Antibody substitutions against the bacterial UPF0102 protein KDK51_09080

Target sequence: MNALGKQAEQEACRYLKKQGYQILAQNWRHHFGEIDIIAQDAQELVFVEVKSLTNSQTFDPMDHITHKKINTLRKLAQSYTSNLVKDIDQRIDIILVYCDTLPWRIDHFKDAIE

Starting Fv, numbered sequentially along each chain: VH: QVQLQESGPGLVAPSQSLSITCTVSGFPLASYAMNWVRQPPGKGLEWLGMILTSGATFYNSALKSRLSISKDNSKSQVFLKMNSLHTDDTARYYCARIGRMSLKYWGQGTTVTVSS VL: DIVLTQSPASLSASVGETVTITCRASGNVNSLLAWYQQKQGKSPQLLVYYADDLVDGVPSRFSGSGSGTQYSLKINSLQPDDFGSYYCQHFRSNPTFGGGTKLEIK

Folding the sequences together gives this model.
């Protein structure tokens, strides 16, 4: 992960903490992929994909997010949850971090992937 | 329970401005992108624009010069303003909330008639 | 903005028939395409997102397919409740709609 991507994840974590989320893990790895951030929002488990972007003037929310990536995120979330003892509601969010503004702009898409 | 309700002027004269308010409940407005869509009588859906969680706005390119979208998160309200109205702007106007990167929740819409 | 062209603009069919509606995009939309149903006098309702994922509660006789610039909505064994208008919309960029397809009972 490059320095810009690492900074974008740190800003996303800072944003989520400000929104009242508890950060449970960053860069949680499984043999077929990785989840950028795992957080808890009250009673809900939240899996977060972070995208760093450099063009805040165009709407391009899912650039480089393919059907394959979406399916991978679903599998990773299911794998993490299957290791838990209790049932918990879960969702998958996307956070866009625009690195061409100061301060960096964040757009949060809750429940972007089912 | 997610609810969206549009409120507008009903009848507006040409060349005037249109203002519509979308009042939302059942979710925090600050957490979701909101969209405006219209439908002229007997015609299809036309996307007008959106406002993102950051407050950034994007508009239909053909209408951009006449549109302004804003919101007040503390009042759970999203606002649409359209300037320089034509009779062709007669339509039912909807607000809609994003979900699954699509327009999952819709208001009932409010009809605006632009007529002399 | 990306233009979506739906075909056909209108379609008559009988209960029990299978129909297919197409949506062609002027640029690649990367399967970021939704289908909506709108019954007369009602707000649109989301049926399909990400080209082929059905919303919970939508009957399995509905199916979406496609990639790139070509997408379809198929309705098997039409029921009386399926008649109305159908719209595609993309979310690759400014999320424009297709022109719509009116599905009427024959």
């Amino acid at each position: 992960m490059n320095a810009l991507g690492k900074q974008a994840e740190q800003e996303a974590c800072r944003y989520l903490k400000k929104q009242g989320y508890q950060i449970l893990a960053q860069n949680w790895r499984h043999h077929f992929g990785e989840i950028d951030i795992i957080a808890q929002d009250a009673q809900e488990l939240v899996f977060v994909e972070v995208k760093s972007l450099t063009n805040s003037q165009t709407f391009d929310p899912m650039d480089h997010i393919t059907h394959k990536k979406i399916n991978t995120l679903r599998k990773l979330a299911q794998s993490y949850t299957s290791n838990l003892v209790k049932d918990i509601d879960q969702r998958i969010d996307i956070i866009l971090v625009y690195c061409d503004t100061l301060p960096w702009r964040i757009d949060h898409f809750k429940d972007a992937i089912e | 329970q997610v609810q969206l309700q549009e409120s507008g002027p009903g009848l507006v004269a040409p060349s005037q401005s249109l203002s519509i308010t979308c009042t939302v409940s059942g979710f925090p407005l600050a957490s979701y992108a909101m969209n405006w869509v219209r439908q002229p009588p007997g015609k299809g859906l036309e996307w007008l624009g959106m406002i993102l969680t950051s407050g950034a706005t994007f508009y239909n390119s053909a209408l951009k010069s006449r549109l302004s979208i804003s919101k007040d998160n503390s009042k759970s309200q999203v606002f649409l303003k359209m300037n320089s109205l034509h009779t062709d702007d007669t339509a039912r106007y909807y607000c809609a909330r994003i979900g699954r990167m699509s327009l999952k929740y819709w208001g009932q819409g409010t009809t605006v008639t632009v007529s002399s | 903005d990306i233009v979506l062209t739906q075909s056909p603009a209108s379609l008559s069919a009988s209960v029990g028939e299978t129909v297919t509606i197409t949506c062609r995009a002027s640029g690649n939309v990367n399967s970021l395409l939704a289908w909506y149903q709108q019954k007369q006098g009602k707000s649109p309702q989301l049926l399909v997102y990400y080209a082929d994922d059905l919303v919970d509660g939508v009957p399995s006789r509905f199916s979406g397919s496609g990639s790139g610039t070509q997408y379809s909505l198929k309705i098997n064994s039409l029921q009386p409740d399926d008649f109305g208008s159908y719209y595609c919309q993309h979310f690759r960029s400014n999320p424009t709609f297709g022109g719509g397809t009116k599905l009427e009972i024959k």

All structures and outcomes here are computed predictions and may not match real binding.

The first mutant, VH F58Y + VL F91M, is favored by the calculation and becomes the incumbent. In CDR-H2, Tyr58 still rests against target Thr58 and Phe59, while its added hydroxyl allows hydrogen bonds to target Arg105 and the Ser56 backbone. In CDR-L3, flexible Met91 settles against target Phe59, which the old ring only grazed. Either change could explain the gain.

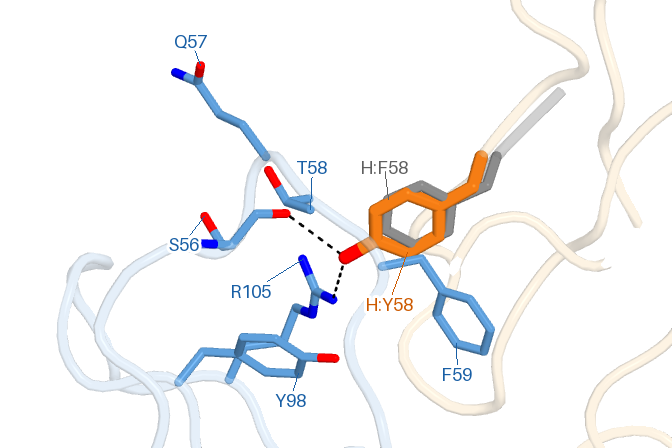
VH F58Y near target Ser56, Thr58, Phe59 and Arg105, with the old side chain gray, the new one orange and the target blue. Each close-up shows one of several predicted models, with close polar atoms joined by dashes; a bond that most other predictions lack is treated as absent in the text.

VH Y32W + VH Y58R + VL Y50L is strongly disfavored. The original tyrosines meet target Lys110 (VH Tyr32), Phe59 (VH Tyr58), and Met62, Ile70 and Ile113 (VL Tyr50). The model cannot place the mutant reliably, so its contacts are unknown and no single substitution can be blamed.

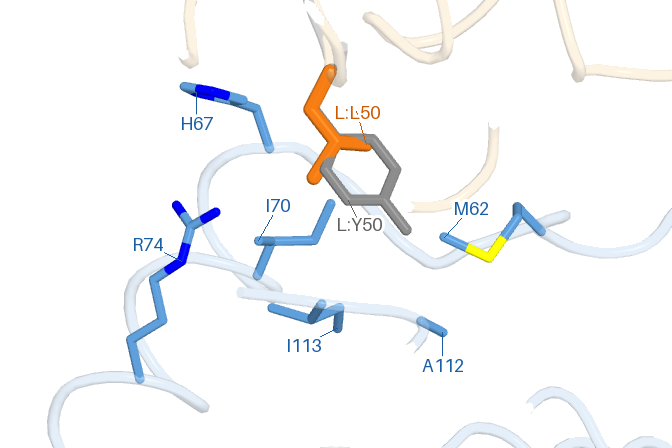
VL Y50L, laid onto the earlier design's pose, near target Met62, His67, Ile70 and Ile113.

The calculation disfavors VH R100Q + VL Y49W + VL Y50P. In CDR-H3, Gln100 hydrogen-bonds to target Asp111 but lacks arginine's salt bridge. VL Trp49, in the framework, loses touch with target Glu114. VL Pro50 reaches only target His67, abandoning the hydrophobic Met62, Ile70 and Ile113, a plausible cost. VH Ile98 also leaves target Phe109.

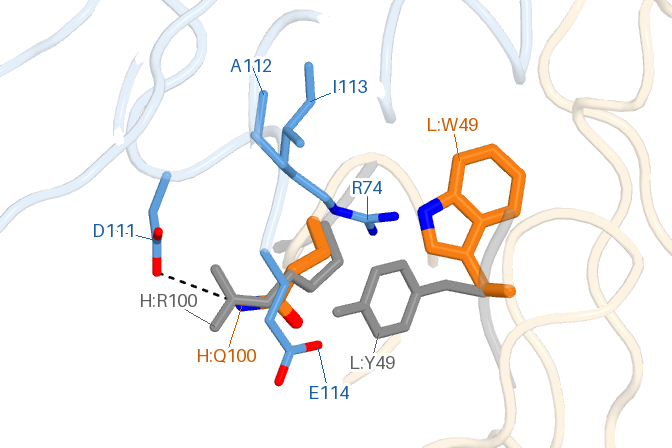
VH R100Q + VL Y49W near target Asp111 and Glu114.

With VH R100Y + VL N30R + VL Y49H, the mutant is heavily disfavored. It replaces both residues lying against target Glu114, along with a CDR-L1 asparagine that only brushes the target. The predicted arrangement is too uncertain to explain the drop.

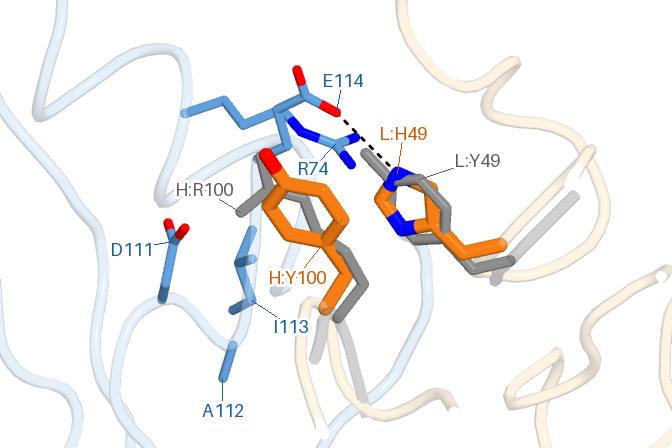
VH R100Y + VL Y49H near target Asp111 and Glu114.

VH S31D + VH R100Y is disfavored too. In CDR-H1, Asp31 adds a salt bridge to serine's existing contact with target Lys110. VH Tyr100 keeps the backbone hydrogen bond to target Asp111 and still touches Glu114, but gives up the salt bridge. A neutral, bulky ring may suit this acidic stretch poorly.

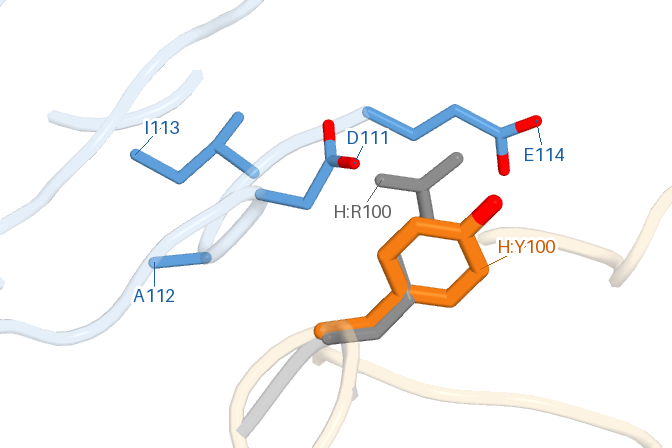
VH R100Y beside target Asp111, Ala112 and Glu114.

Next, VH R100Y + VL N30Y + VL D53S is disfavored by a wide margin. VH Tyr100 lies against target Asp111 and Glu114, while VL Tyr30 merely skims target Ile65. In CDR-L2, Ser53 trades a salt bridge with target Arg74 for a hydrogen bond. Every mutant with VH Tyr100 has lost, which casts suspicion on it, although it never appears alone.

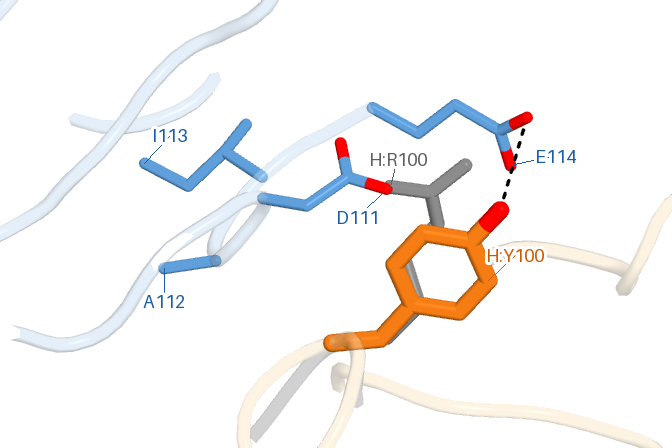
VH R100Y among target Asp111, Ile113 and Glu114.

The calculation favors VH G99T + VL N30R + VL L32N, which takes over as incumbent. VL Arg30 forms a salt bridge with target Asp63, where asparagine offered little. VL Asn32 preserves leucine's contact with target Met62. VH Thr99 only brushes target Asp111, but neighboring VH Arg100 now nestles against it. The new charge pair is a plausible, unisolated source of the gain.

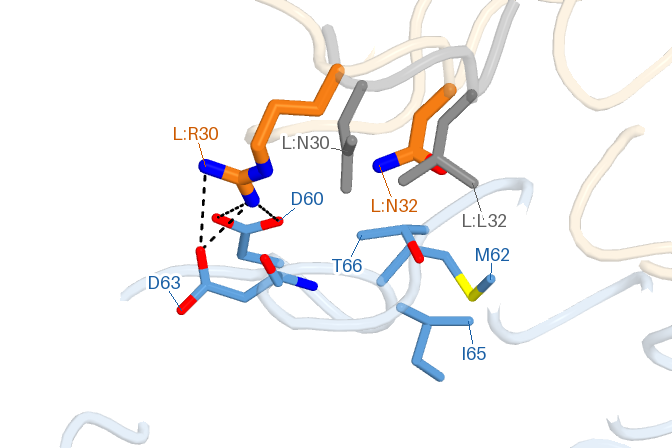
VL N30R + VL L32N near target Asp60, Met62 and Asp63.

VH Y58I + VL Y49I is sharply disfavored. Of the tyrosine's target partners, VH Ile58 keeps Phe59 but loses Ser56, Thr58 and Arg105. VL Ile49 no longer touches or hydrogen-bonds to target Glu114. Elsewhere, VH Leu52 leaves target Phe59 and VH Arg100 loses its bridge to target Asp111. Short, branched side chains apparently cannot span the space these rings fill.

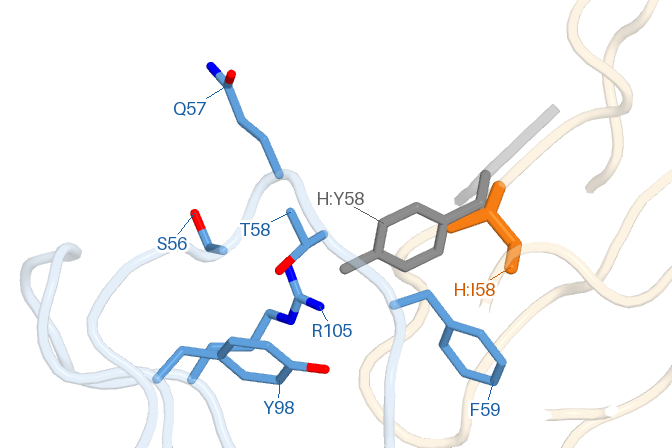
VH Y58I near target Ser56, Thr58, Phe59 and Arg105.

For VH R100S + VH M101F + VL M91F, the calculation favors the incumbent over the mutant. VH Ser100 replaces salt bridges to target Asp111 and Glu114 with hydrogen bonding. VH Phe101 keeps methionine's target neighbors, Pro61, Met62, Phe109 and Ala112, and adds Ile94. VL Phe91 again only grazes target Phe59. Reaching further into a hydrophobic patch does not rescue this combination.

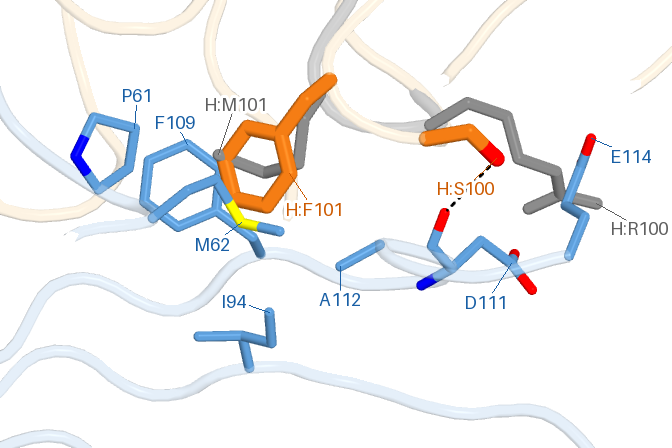
VH M101F + VH R100S near target Pro61, Met62, Ile94, Phe109, Asp111 and Glu114.

VH S31D + VL D53S is favored and becomes the incumbent. VH Asp31 pairs its charge with target Lys110, while VL Ser53 holds target Arg74 by a hydrogen bond instead of a salt bridge. Both substitutions lost earlier alongside VH R100Y, which further implicates that tyrosine, though the background has since changed. A losing combination can conceal useful parts.

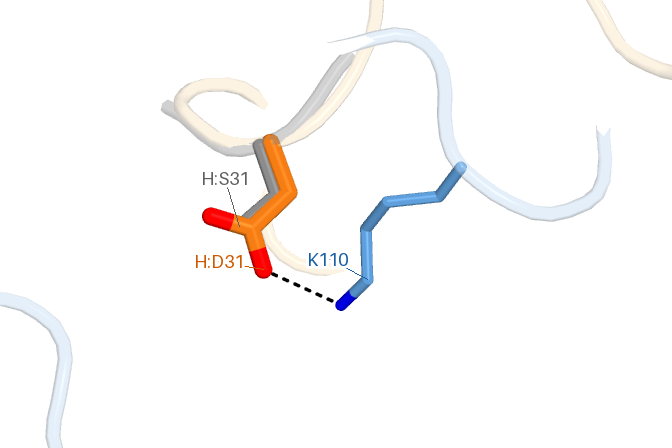
VH S31D beside target Lys110.

The calculation also favors VH R100A + VL D56N + VL S93F, the next incumbent. VH Ala100 sheds arginine's salt bridges but retains the backbone hydrogen bond to target Asp111 and contact with Glu114, which now pairs with VH Lys104. VL Asn56 removes a negative charge near that glutamate. Where serine hardly reached the target, VL Phe93 lies against Asp60 and bonds backbone to backbone with Phe59. VH Arg100 is thus dispensable here, and its lost charge alone may not explain the earlier setbacks.

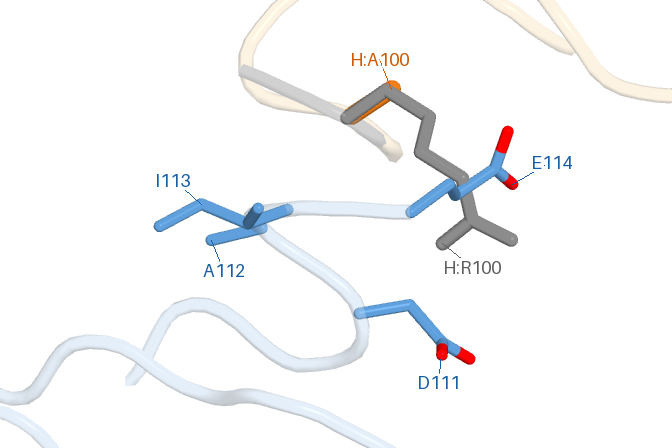
VH R100A near target Asp111 and Glu114.

VH L52F + VL Y50R + VL F93E comes out disfavored. VH Phe52 meets the same target residues as leucine, but nearby VH Ser54 and VH Tyr58 lose hydrogen bonding. VL Arg50 gives up target Met62 and brings positive charge close to target Arg74. VL Glu93 keeps the backbone bond but sits near target Asp60. These repulsions probably outweigh a new salt bridge from VL Arg30 to target Asp60.

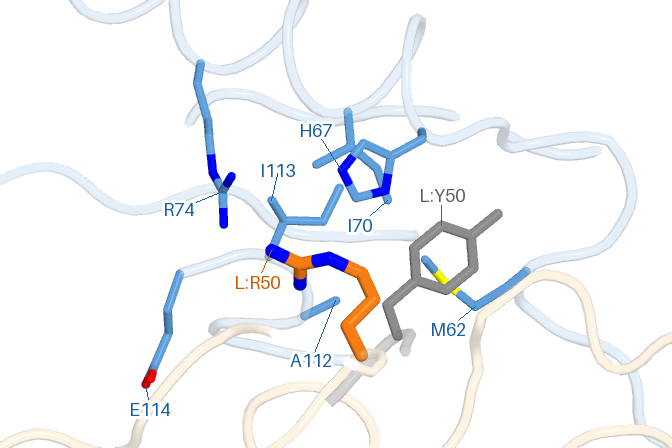
VL Y50R near target Met62, Ile70 and Arg74.

The calculation strongly disfavors VH D31N + VH S54G + VL N56R. VH Asn31 still touches target Lys110 but cannot form the salt bridge. In CDR-H2, Gly54 loses serine's hydrogen bonds to target Asp107 and its contact with Arg105. VL Arg56, like asparagine, finds no stable partner, so the VH losses are the likelier cause.

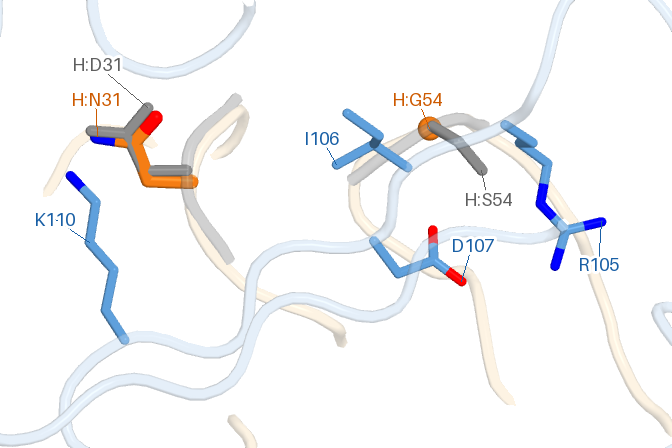
VH S54G + VH D31N near target Arg105, Asp107 and Lys110.

VH Y58F + VL V55I is neither favored nor disfavored, and the incumbent stays. VH Phe58 loses the hydrogen bonds to target Ser56 and Arg105 but lies along Gln57, Thr58 and Phe59. VL Ile55 adds only a glancing touch with target Glu114. The ring seems to matter more than its hydroxyl, hinting that VL Met91 contributed to the first gain.

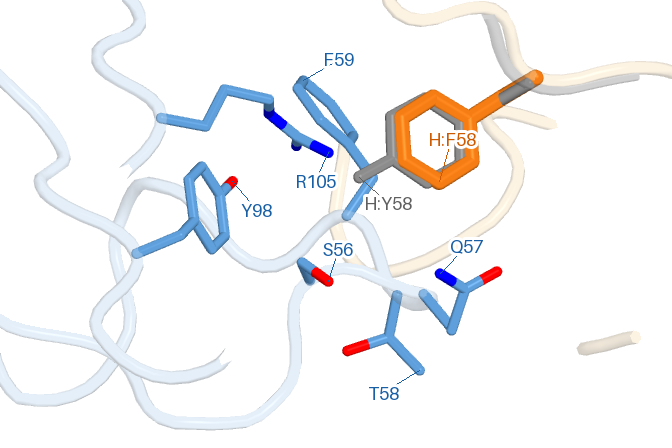
VH Y58F near target Ser56, Gln57, Thr58, Phe59 and Arg105.

VH Y58W + VL Y49W + VL N56R leaves the prediction about level, so it is not adopted. VH Trp58 covers the same target residues as phenylalanine did. VL Trp49 exchanges hydrogen bonds to target Arg74 and Glu114 for contact with Ile113, while still touching Glu114. VL Arg56 remains unengaged. VL Ser53 and VL Met91 also lose their target contacts, so the large rings may be compensating.

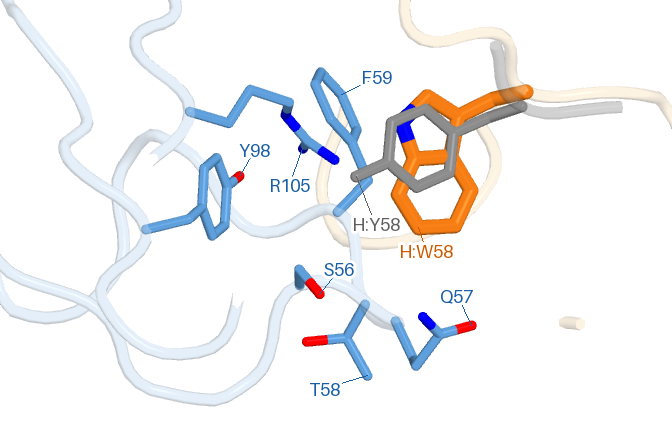
VH Y58W near target Gln57, Thr58, Phe59 and Arg105.

The best design is the last incumbent, carrying VH S31D + F58Y + G99T + R100A and VL N30R + L32N + D53S + D56N + F91M + S93F. The calculation strongly favors it over the start and models its interface confidently.

Final Fv: VH: QVQLQESGPGLVAPSQSLSITCTVSGFPLADYAMNWVRQPPGKGLEWLGMILTSGATYYNSALKSRLSISKDNSKSQVFLKMNSLHTDDTARYYCARITAMSLKYWGQGTTVTVSS VL: DIVLTQSPASLSASVGETVTITCRASGNVRSNLAWYQQKQGKSPQLLVYYADSLVNGVPSRFSGSGSGTQYSLKINSLQPDDFGSYYCQHMRFNPTFGGGTKLEIK

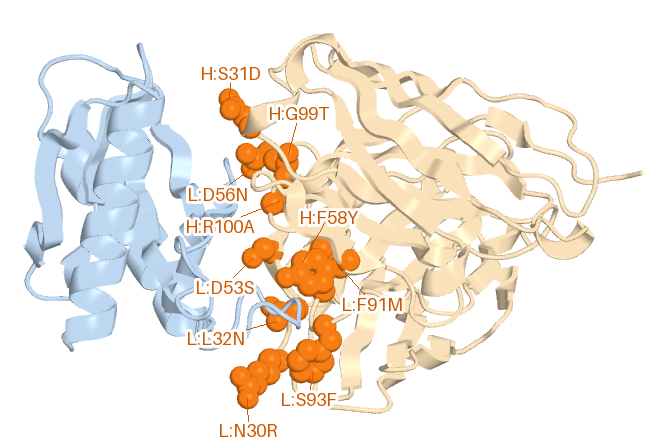
The final complex, with the target pale blue, the binder pale orange and side chains that differ from the start as orange spheres.

The predictions favor a binder that covers this target's hydrophobic residues and complements the surrounding charges. Target Phe59 is enclosed by VH Met50, VH Leu52, VL Met91 and VH position 58, where any aromatic ring tried appears acceptable. VH Ile98 and VH Met101 cover target Phe109, and VL Tyr50 covers Met62 and Ile70.

Among polar positions, the favored pattern is an acid at VH 31 for target Lys110, serine at VH 54 for Asp107, and arginines at VL 30 and 92 for Asp63 and Asp60. Near target Asp111 and Glu114, alanine suffices at VH 100, with VH Lys104 supplying positive charge, an aromatic at VL 49 and no acid at VL 56. Phenylalanine suits VL 93.

The predictions argue against removing the rings at VH 58, VL 49 or VL 50, placing tyrosine at VH 100 or glycine at VH 54, and setting like charges beside target Asp60 or Arg74. Because every mutant combines substitutions, each of these preferences remains an inference.